Researcher: How does a small protein hold on to a surface that mixes acidic and basic side chains with hydrophobic patches and exposed backbone? That is the problem on this TIGR03792 family protein from an Acidimicrobiaceae bacterium.

The target sequence: MRPPYAPGRRTLKSPAALPCGSPSASTLRLMVIEFLTFEVDPVERDEWLAEEERHWSRYLESRPGFAGKEIWVDDDDPGRVHAVIRWETQQAWDDVPGADVKAVDEAMGEWFREAAMRAFRVVRDC

The starting minibinder, 84 residues long: EEPMTLKELIALHAKLEKELKKKLKGKKFYLSRSEKSGNIRLTLAGNSFLIKGNSDGIFEVYIYRRWYEAKNFDELVDFILEYQ

Predicted structure:
Amino acid sequence: MRPPYAPGRRTLKSPAALPCGSPSASTLRLMVIEFLTFEVDPVERDEWLAEEERHWSRYLESRPGFAGKEIWVDDDDPGRVHAVIRWETQQAWDDVPGADVKAVDEAMGEWFREAAMRAFRVVRDC
Amino acid sequence: EEPMTLKELIALHAKLEKELKKKLKGKKFYLSRSEKSGNIRLTLAGNSFLIKGNSDGIFEVYIYRRWYEAKNFDELVDFILEYQ
Repeated sequence: MRPPYAPGRRTLKSPAALPCGSPSASTLRLMVIEFLTFEVDPVERDEWLAEEERHWSRYLESRPGFAGKEIWVDDDDPGRVHAVIRWETQQAWDDVPGADVKAVDEAMGEWFREAAMRAFRVVRDC
Repeated sequence: EEPMTLKELIALHAKLEKELKKKLKGKKFYLSRSEKSGNIRLTLAGNSFLIKGNSDGIFEVYIYRRWYEAKNFDELVDFILEYQ
């Protein structure tokens, strides 16, 4: 639960506020979201997550331009898991070798799960 | 079997751009390439494709965490168009 009502000690009025979503020269320079959706057996979910972290998160941590990864779980749908990966640029994501993708997926072994994969460009951020 | 050369990669990127502009009839898509990895990445209708080819003109396409093979450029385009 967010506290959306925390009235404010935060000064919401910066005198020199920079605009959200500063202009970008090209789409290749925008932050990109790799958004994965898995359906996994809820009984196995925590063990699957440990393997996903051991292999994929460990690999991603060292990639140039990797900017973070979050795992989202819906309490009302415990078998649905989203991996939300932030890349500083499209180029950083493009630079990941396909052979590495194959190797990390193979390392998952029996824990490999397919996922829907969507991509988003971040056109505004604050 | 052999990876594409840089010249072949640049040519494939341009060929895909041209063909997809023609066949998608105004639908937006984004193509990018990495000279470091030899990959082309395509975003179309929110879907992300990783595309790589070899010197024999065979392509591999990664989408939804599965790898698919296209035996030539026309098959590659046809596969992509299923997701428009």

Modeller: Charges need suitable partners, and polar groups that give up water need new hydrogen bonds. The structures and outcomes here are predicted, so real binding may differ. Every replacement is in the binder, and each design is compared with the running best, initially the starting sequence.

Researcher: What happens with Lys36Ser and Tyr64Arg in loops, plus Arg66Ile in strand 5?

Modeller: That design is inferior by the score. Position 36 trades packing on target Asp95 for a hydrogen bond, and Arg64 adds target Ala115 to the existing Ala116 contact. Ile66 still touches target Glu114 but cannot keep the salt bridge, a plausible cost, though not an isolated one.

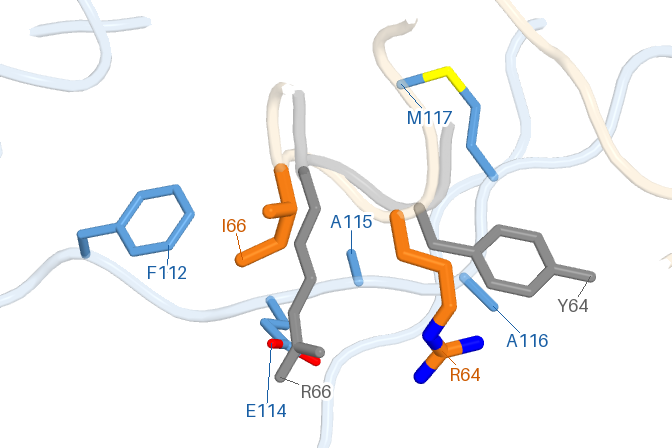
Tyr64Arg and Arg66Ile near target Glu114, Ala115 and Ala116, with old side chains gray, new ones orange and target residues blue. Here and below, any dashes link polar atoms that lie close in one sampled model; the discussion ignores those that don't recur across predictions.

Researcher: And Asn39Asp and Arg41Ser in strand 2, with Arg65Asn in a loop?

Modeller: By the score, it is inferior. Position 39 shifts its hydrogen bond from the backbone of target Val96 to Gly98. Ser41 hydrogen-bonds to target Asp94, but the salt bridge there and the packing on Trp93 go. Asn65 loses target Phe38 and the Glu52 salt bridge. Short polar groups probably cannot match arginine's reach and charge.

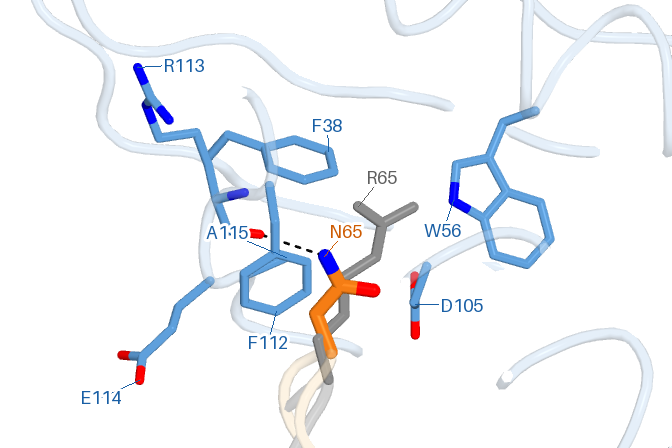
Arg65Asn among target Phe38, Phe112, Arg113 and Glu114.

Researcher: What about Arg41Gln with Arg66Ile?

Modeller: The pair is far inferior by the score. Gln41 still lies against target Trp93 and hydrogen-bonds to Asp94, while Ile66 touches target Glu114. Both salt bridges vanish, however, as do backbone hydrogen bonds from binder Ala45 and Gly46 to target Arg118. Contact without charge pairing seems a poor substitute.

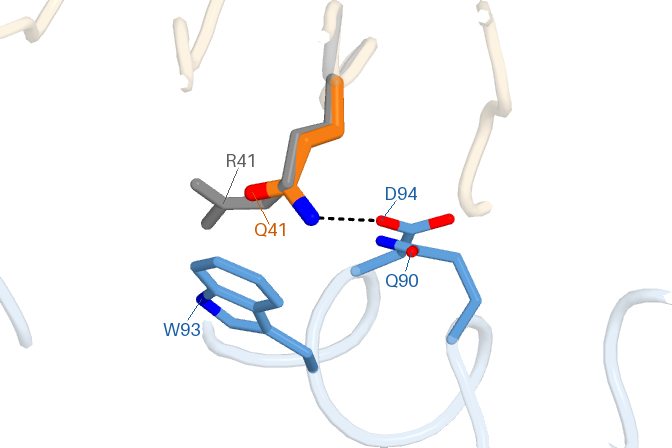
Arg41Gln beside target Trp93 and Asp94, with the old binder laid onto the new pose.

Researcher: How do Ser32Asn and Ser34Asp in strand 1 fare with Tyr62Glu in strand 4?

Modeller: They give a far inferior score and no reliable placement on the target. The serines had hydrogen-bonded to target Asp94 and Asp95, and the tyrosine to target Asp105 while packing on Val101. Putting new carboxylates beside aspartates likely causes repulsion.

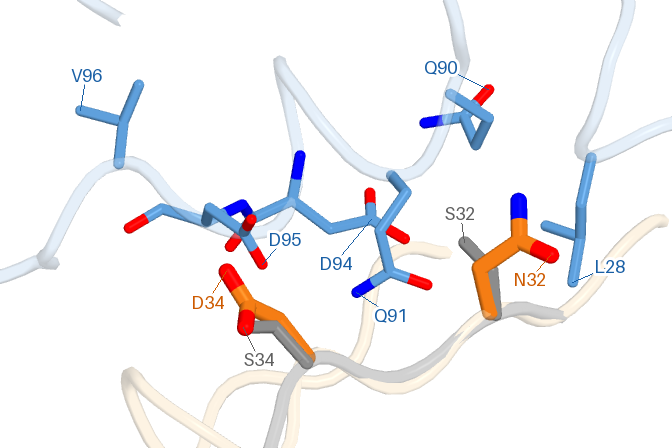
Ser34Asp and Ser32Asn overlaid on the earlier pose, near target Asp94 and Asp95.

Researcher: What do Arg41Phe and Thr43Trp do in strand 2?

Modeller: The result is far inferior by the score, and the binder's position becomes uncertain. Phenylalanine cannot replace the salt bridge to target Asp94. Thr43 only grazed target Ala119, and tryptophan may be too bulky there.

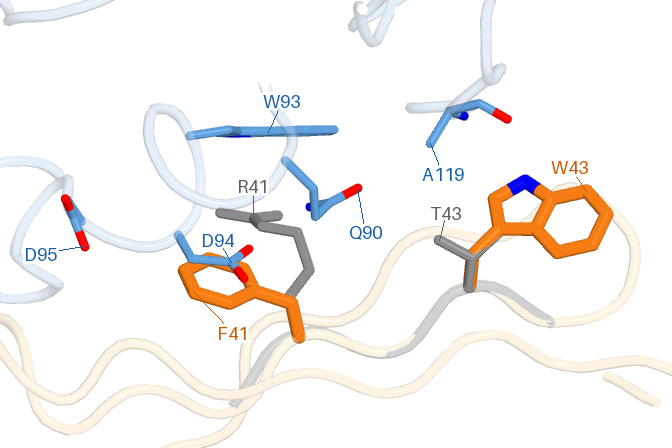
Arg41Phe and Thr43Trp overlaid on the earlier pose, near target Trp93, Asp94 and Ala119.

Researcher: Take Asn39Met, with Leu50Phe and Lys52Arg in strand 3.

Modeller: By the score this design is far inferior, with no dependable pose. Methionine cannot reproduce asparagine's hydrogen bond to the backbone of target Val96. Phenylalanine adds bulk where leucine brushed target Gly98, and arginine retains the positive charge that lay near target Lys102. Any of these could contribute.

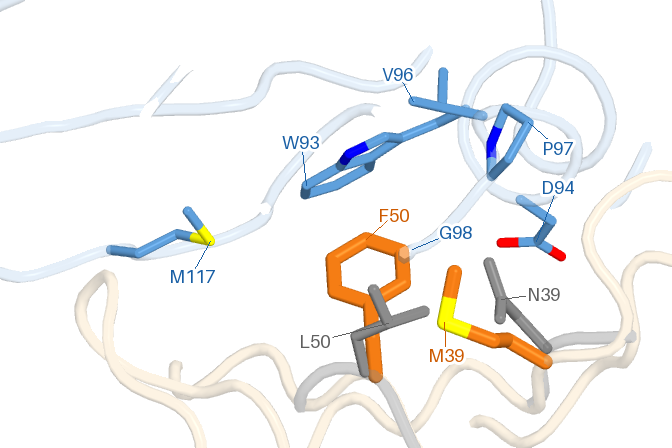
Asn39Met and Leu50Phe overlaid on the earlier pose, near target Val96 and Gly98.

Researcher: And the loop replacements Ser37Ala, Ala45Val and Gly46Leu?

Modeller: Together they are inferior by the score. Ala37 stays against target Asp95 but lacks the hydroxyl that bonded to Asp94's backbone. Positions 45 and 46 lose their backbone bonds to target Arg118, although Leu46 keeps the one to Ala119. Larger side chains may alter the loop's shape.

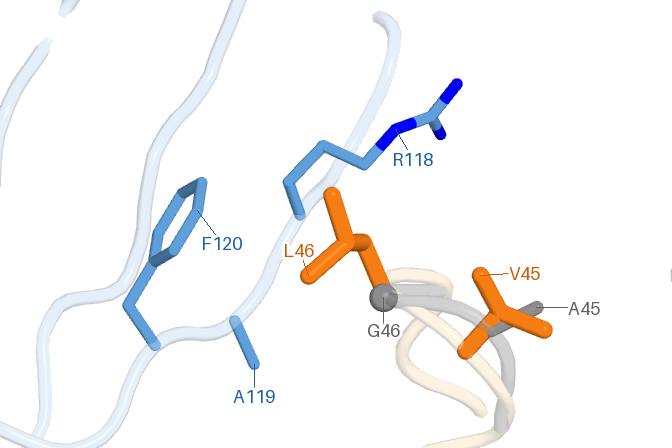
Gly46Leu and Ala45Val beside target Arg118 and Ala119.

Researcher: What does Tyr30Met do alone, in strand 1?

Modeller: The score is about level, so it is not kept. Tyrosine packed on target Thr27, whereas methionine rests on target Arg121, apparently an even exchange. Binder Ala45 also loses its bond to target Arg118, suggesting that bond is dispensable.

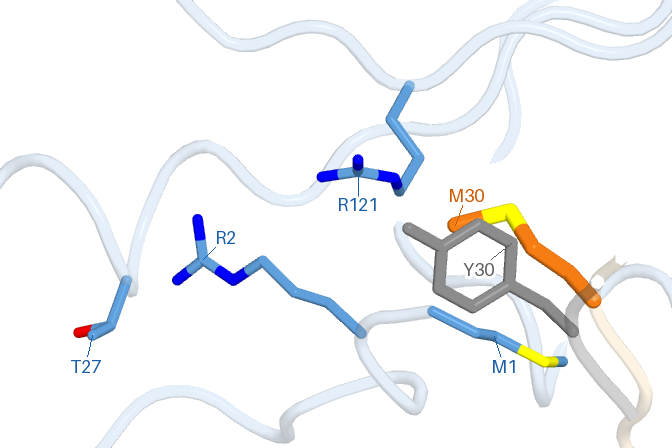
Tyr30Met with target Thr27 and Arg121.

Researcher: And Lys28Glu, in the loop before that strand?

Modeller: It leaves the score essentially unchanged and is set aside. Neither side chain makes steady contact with the target, which may explain why reversing the charge matters so little.

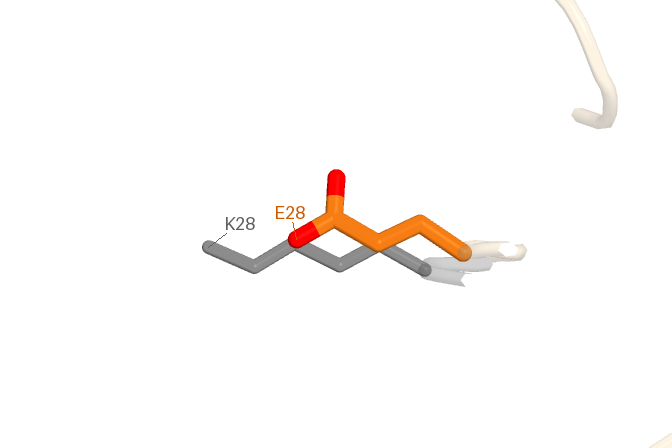
Lys28Glu, with no target residue close enough to draw.

Researcher: How about Lys36Pro?

Modeller: This one replacement is far inferior by the score, leaving no convincing complex. Lysine had packed on target Asp95. Proline removes a backbone NH and restricts the chain, so it may distort the loop that presents binder Ser37 to the target.

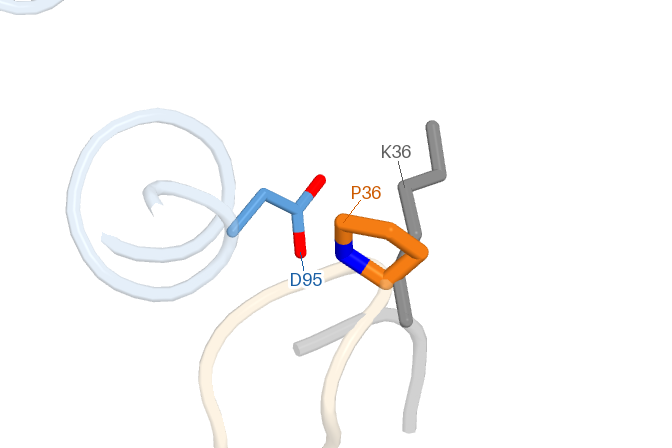
Lys36Pro overlaid on the earlier pose, beside target Asp95.

Researcher: What comes of Ser34Ala, Asn39Gly and Leu50Asn?

Modeller: A far inferior design by the score, again without a trustworthy pose. It removes the side chains that hydrogen-bonded to target Asp95 and the Val96 backbone, and makes position 50, near target Gly98, polar. Lost bonds and a weakened binder sheet are both possible causes.

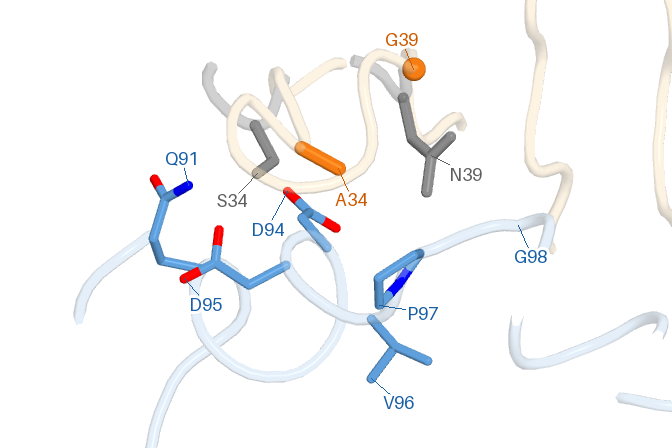
Ser34Ala and Asn39Gly overlaid on the earlier pose, near target Asp95 and Val96.

Researcher: And Gly46Ala, Ser48Asp and Tyr62Asn?

Modeller: These are far inferior by the score, and no pose is well supported. Gly46 had made backbone bonds to target Arg118 and Ala119. Aspartate brings charge where Ser48 touched hydrophobic target Met117, and asparagine is probably too short to meet target Val101 and Asp105 as tyrosine did.

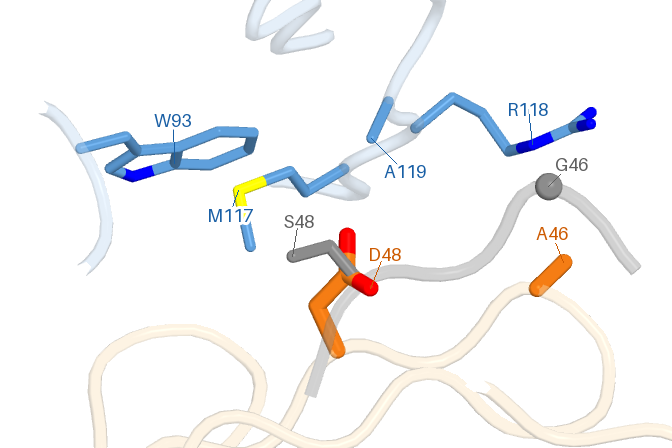
Ser48Asp and Gly46Ala near target Met117, Arg118 and Ala119.

Researcher: What about Leu50Gly by itself?

Modeller: The score marks it as inferior. Only a marginal touch on target Gly98 disappears at that position, so the contacts explain little. Glycine favors strands poorly, and leucine may help support the binder's sheet.

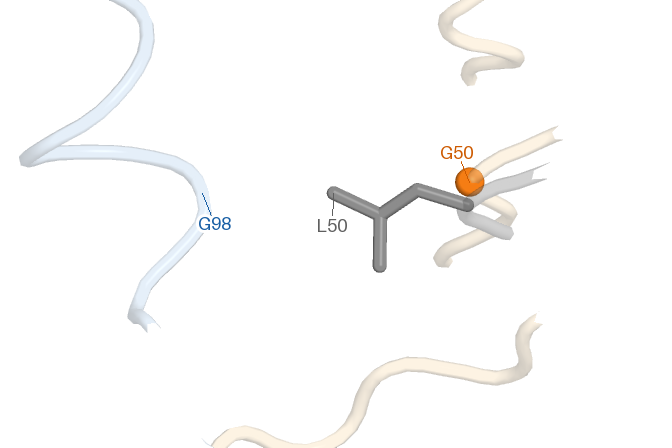
Leu50Gly opposite target Gly98.

Researcher: How does Arg33Lys fare in strand 1?

Modeller: It is superior by the score and becomes the running best. Lysine keeps the backbone hydrogen bond to target Gln91. Elsewhere, binder Arg65 gains packing on target Leu36, and binder Ala45 loses its bond to target Arg118. The local contacts do not account for the gain.

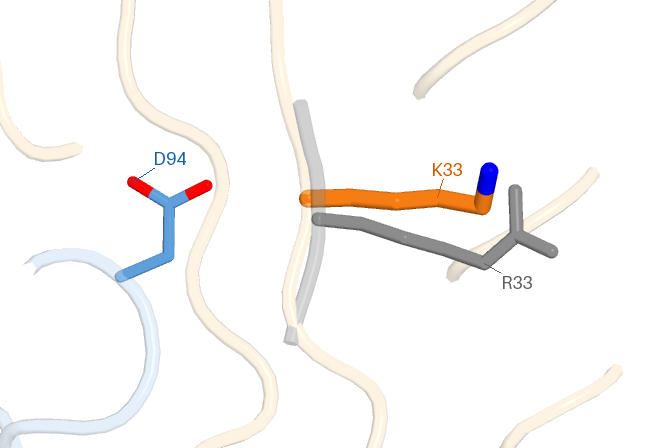
Arg33Lys near target Asp94.

Researcher: With Lys33 in place, what do Lys28Glu, Tyr30Met and Ser32Thr do?

Modeller: By the score the combination is superior, and all three join the running best. Glu28 now touches target Leu18. Position 30, which met target Gln90 in the preceding best, adds Pro19 and Pro23. Thr32 keeps the hydrogen bond to target Asp94 and also packs on Pro23 and Gln90. Binder Glu17 gains hydrogen bonds to target Ser22, though a few contacts elsewhere go.

Engaging this proline-rich target loop probably helps. Glu28 and Met30 were each neutral earlier, but Thr32 is never tested alone, so the credit stays with the combination.

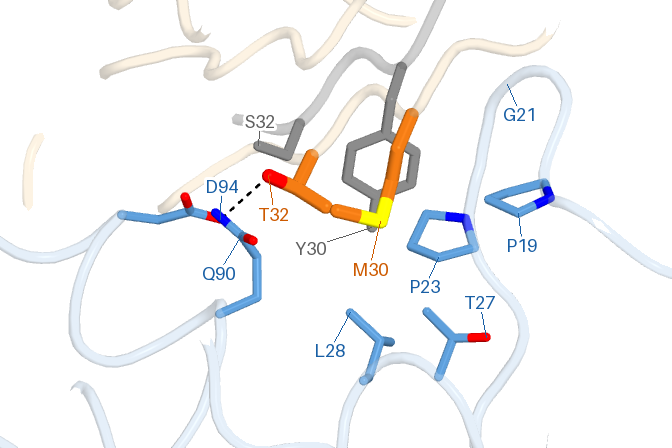
Tyr30Met and Ser32Thr among target Pro19, Pro23, Gln90 and Asp94.

Researcher: What of Phe29Tyr in the adjoining loop, with Asn47Lys in strand 3?

Modeller: That pairing is inferior by the score. Phe29 packed on target Cys20 and Gly21 and made backbone bonds to Pro19 and Gly21, while tyrosine keeps only the Gly21 packing. Binder Glu17 also loses some contact with that loop. Position 47 merely skims target Met117 either way, so the added hydroxyl is the likelier, though unproven, cause.

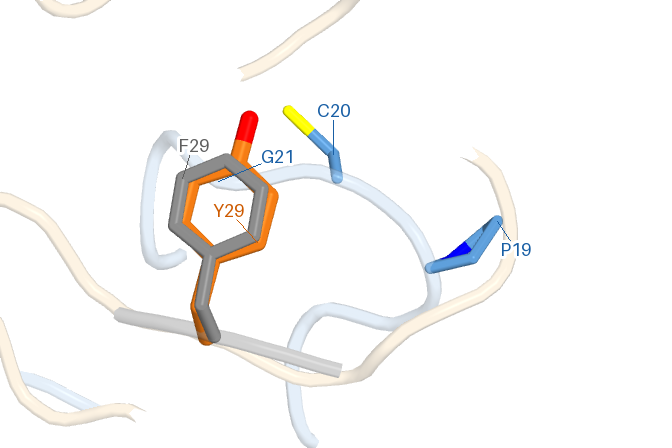
Phe29Tyr against target Pro19, Cys20 and Gly21.

Researcher: And Ala45Gly with Arg66Lys?

Modeller: The design is roughly equal by the score, and the running best stands. Position 45 only brushes target Arg118 in both forms. Lys66 preserves the packing and salt bridge with target Glu114, suggesting either long positive side chain serves.

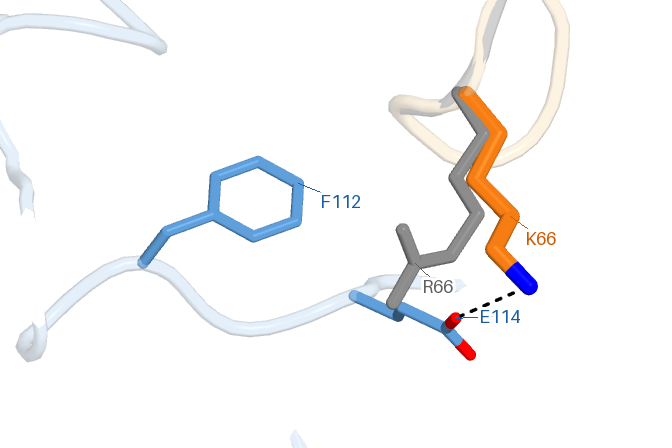
Arg66Lys beside target Phe112 and Glu114.

Researcher: What happens with Lys52Val and, at the binder's C-terminus, Gln84Ala?

Modeller: They are superior by the score, and both are carried forward. Lys52 sat near the like charge of target Lys102. Valine makes no steady contact, but plausibly relieves that repulsion and suits a strand. Position 84 has no steady target contact either way, though its contribution is not separated. Binder Lys21 also gains packing on target Cys20.

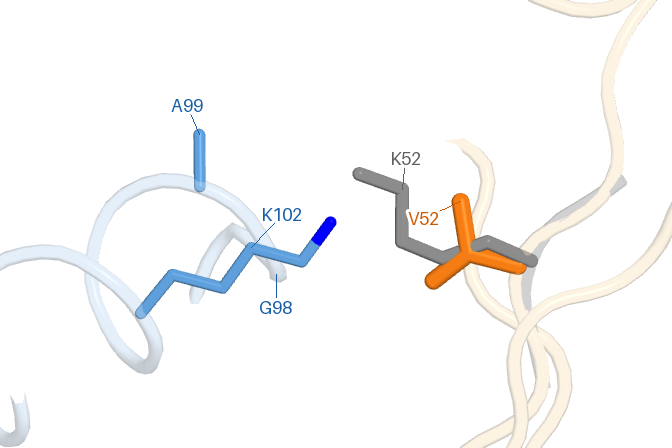
Lys52Val near target Gly98 and Lys102.

Researcher: And Glu17Gly in helix 1, with Arg41Tyr?

Modeller: By the score that is far inferior, with no credible placement. Glycine removes the side chain that bonded to target Ser22 and may loosen the helix. Tyrosine cannot form arginine's salt bridge to target Asp94. Every design replacing Arg41 is inferior, although each carries other replacements too.

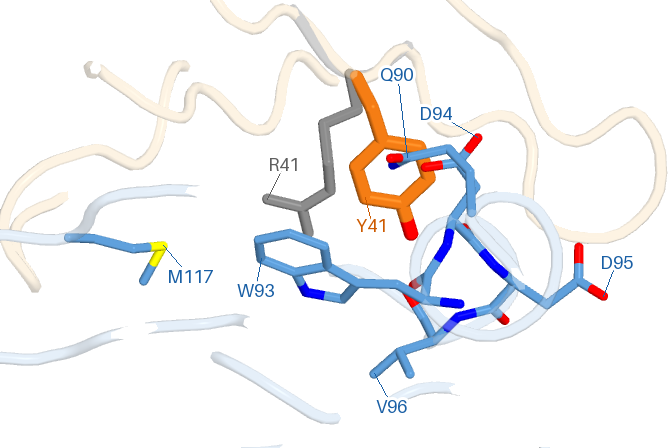
Arg41Tyr overlaid on the earlier pose, near target Trp93 and Asp94.

Researcher: Which design is best overall?

Modeller: The one carrying Lys28Glu, Tyr30Met, Ser32Thr, Arg33Lys, Lys52Val and Gln84Ala. It is far superior to the start by the score, with a confidently predicted interface.

Its sequence: EEPMTLKELIALHAKLEKELKKKLKGKEFMLTKSEKSGNIRLTLAGNSFLIVGNSDGIFEVYIYRRWYEAKNFDELVDFILEYA

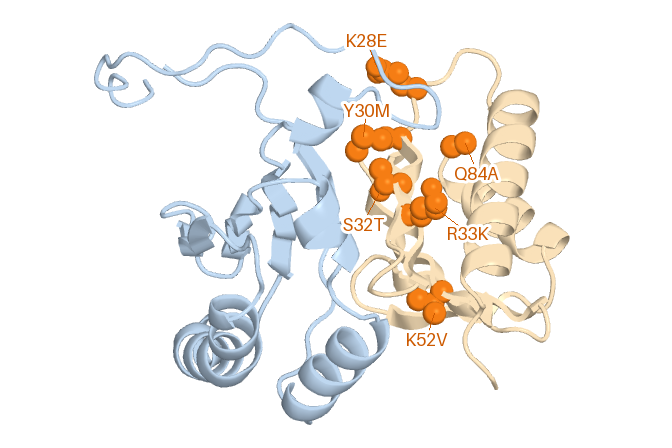
The final complex, with the target pale blue, the binder pale orange and side chains that differ from the start as orange spheres.

Researcher: So what does this target want from a binder?

Modeller: The predictions favor long, positive side chains facing its acids: binder Arg41 at target Asp94, Arg65 at target Glu52 and Asp105, and arginine or lysine at 66 for target Glu114. They favor small hydrogen-bonding groups at binder positions 32, 34, 37 and 39, along target Asp94 to Val96. Binder Tyr62 and Trp67 provide aromatic packing around target Val101, while Gly46 offers its backbone to target Arg118.

For the target loop from Leu18 to Pro23, they favor binder Phe29 and Met30 for packing, with Glu17 and the backbone at 29 and 31 for hydrogen bonds. Near target Lys102, they favor an acid at binder position 60 and an uncharged residue at 52.

Single replacements argue against proline at 36 and glycine at 50. Grouped replacements suggest, less firmly, avoiding acids opposite the target's aspartates, added bulk at 46, and loss of the positive charges that form salt bridges.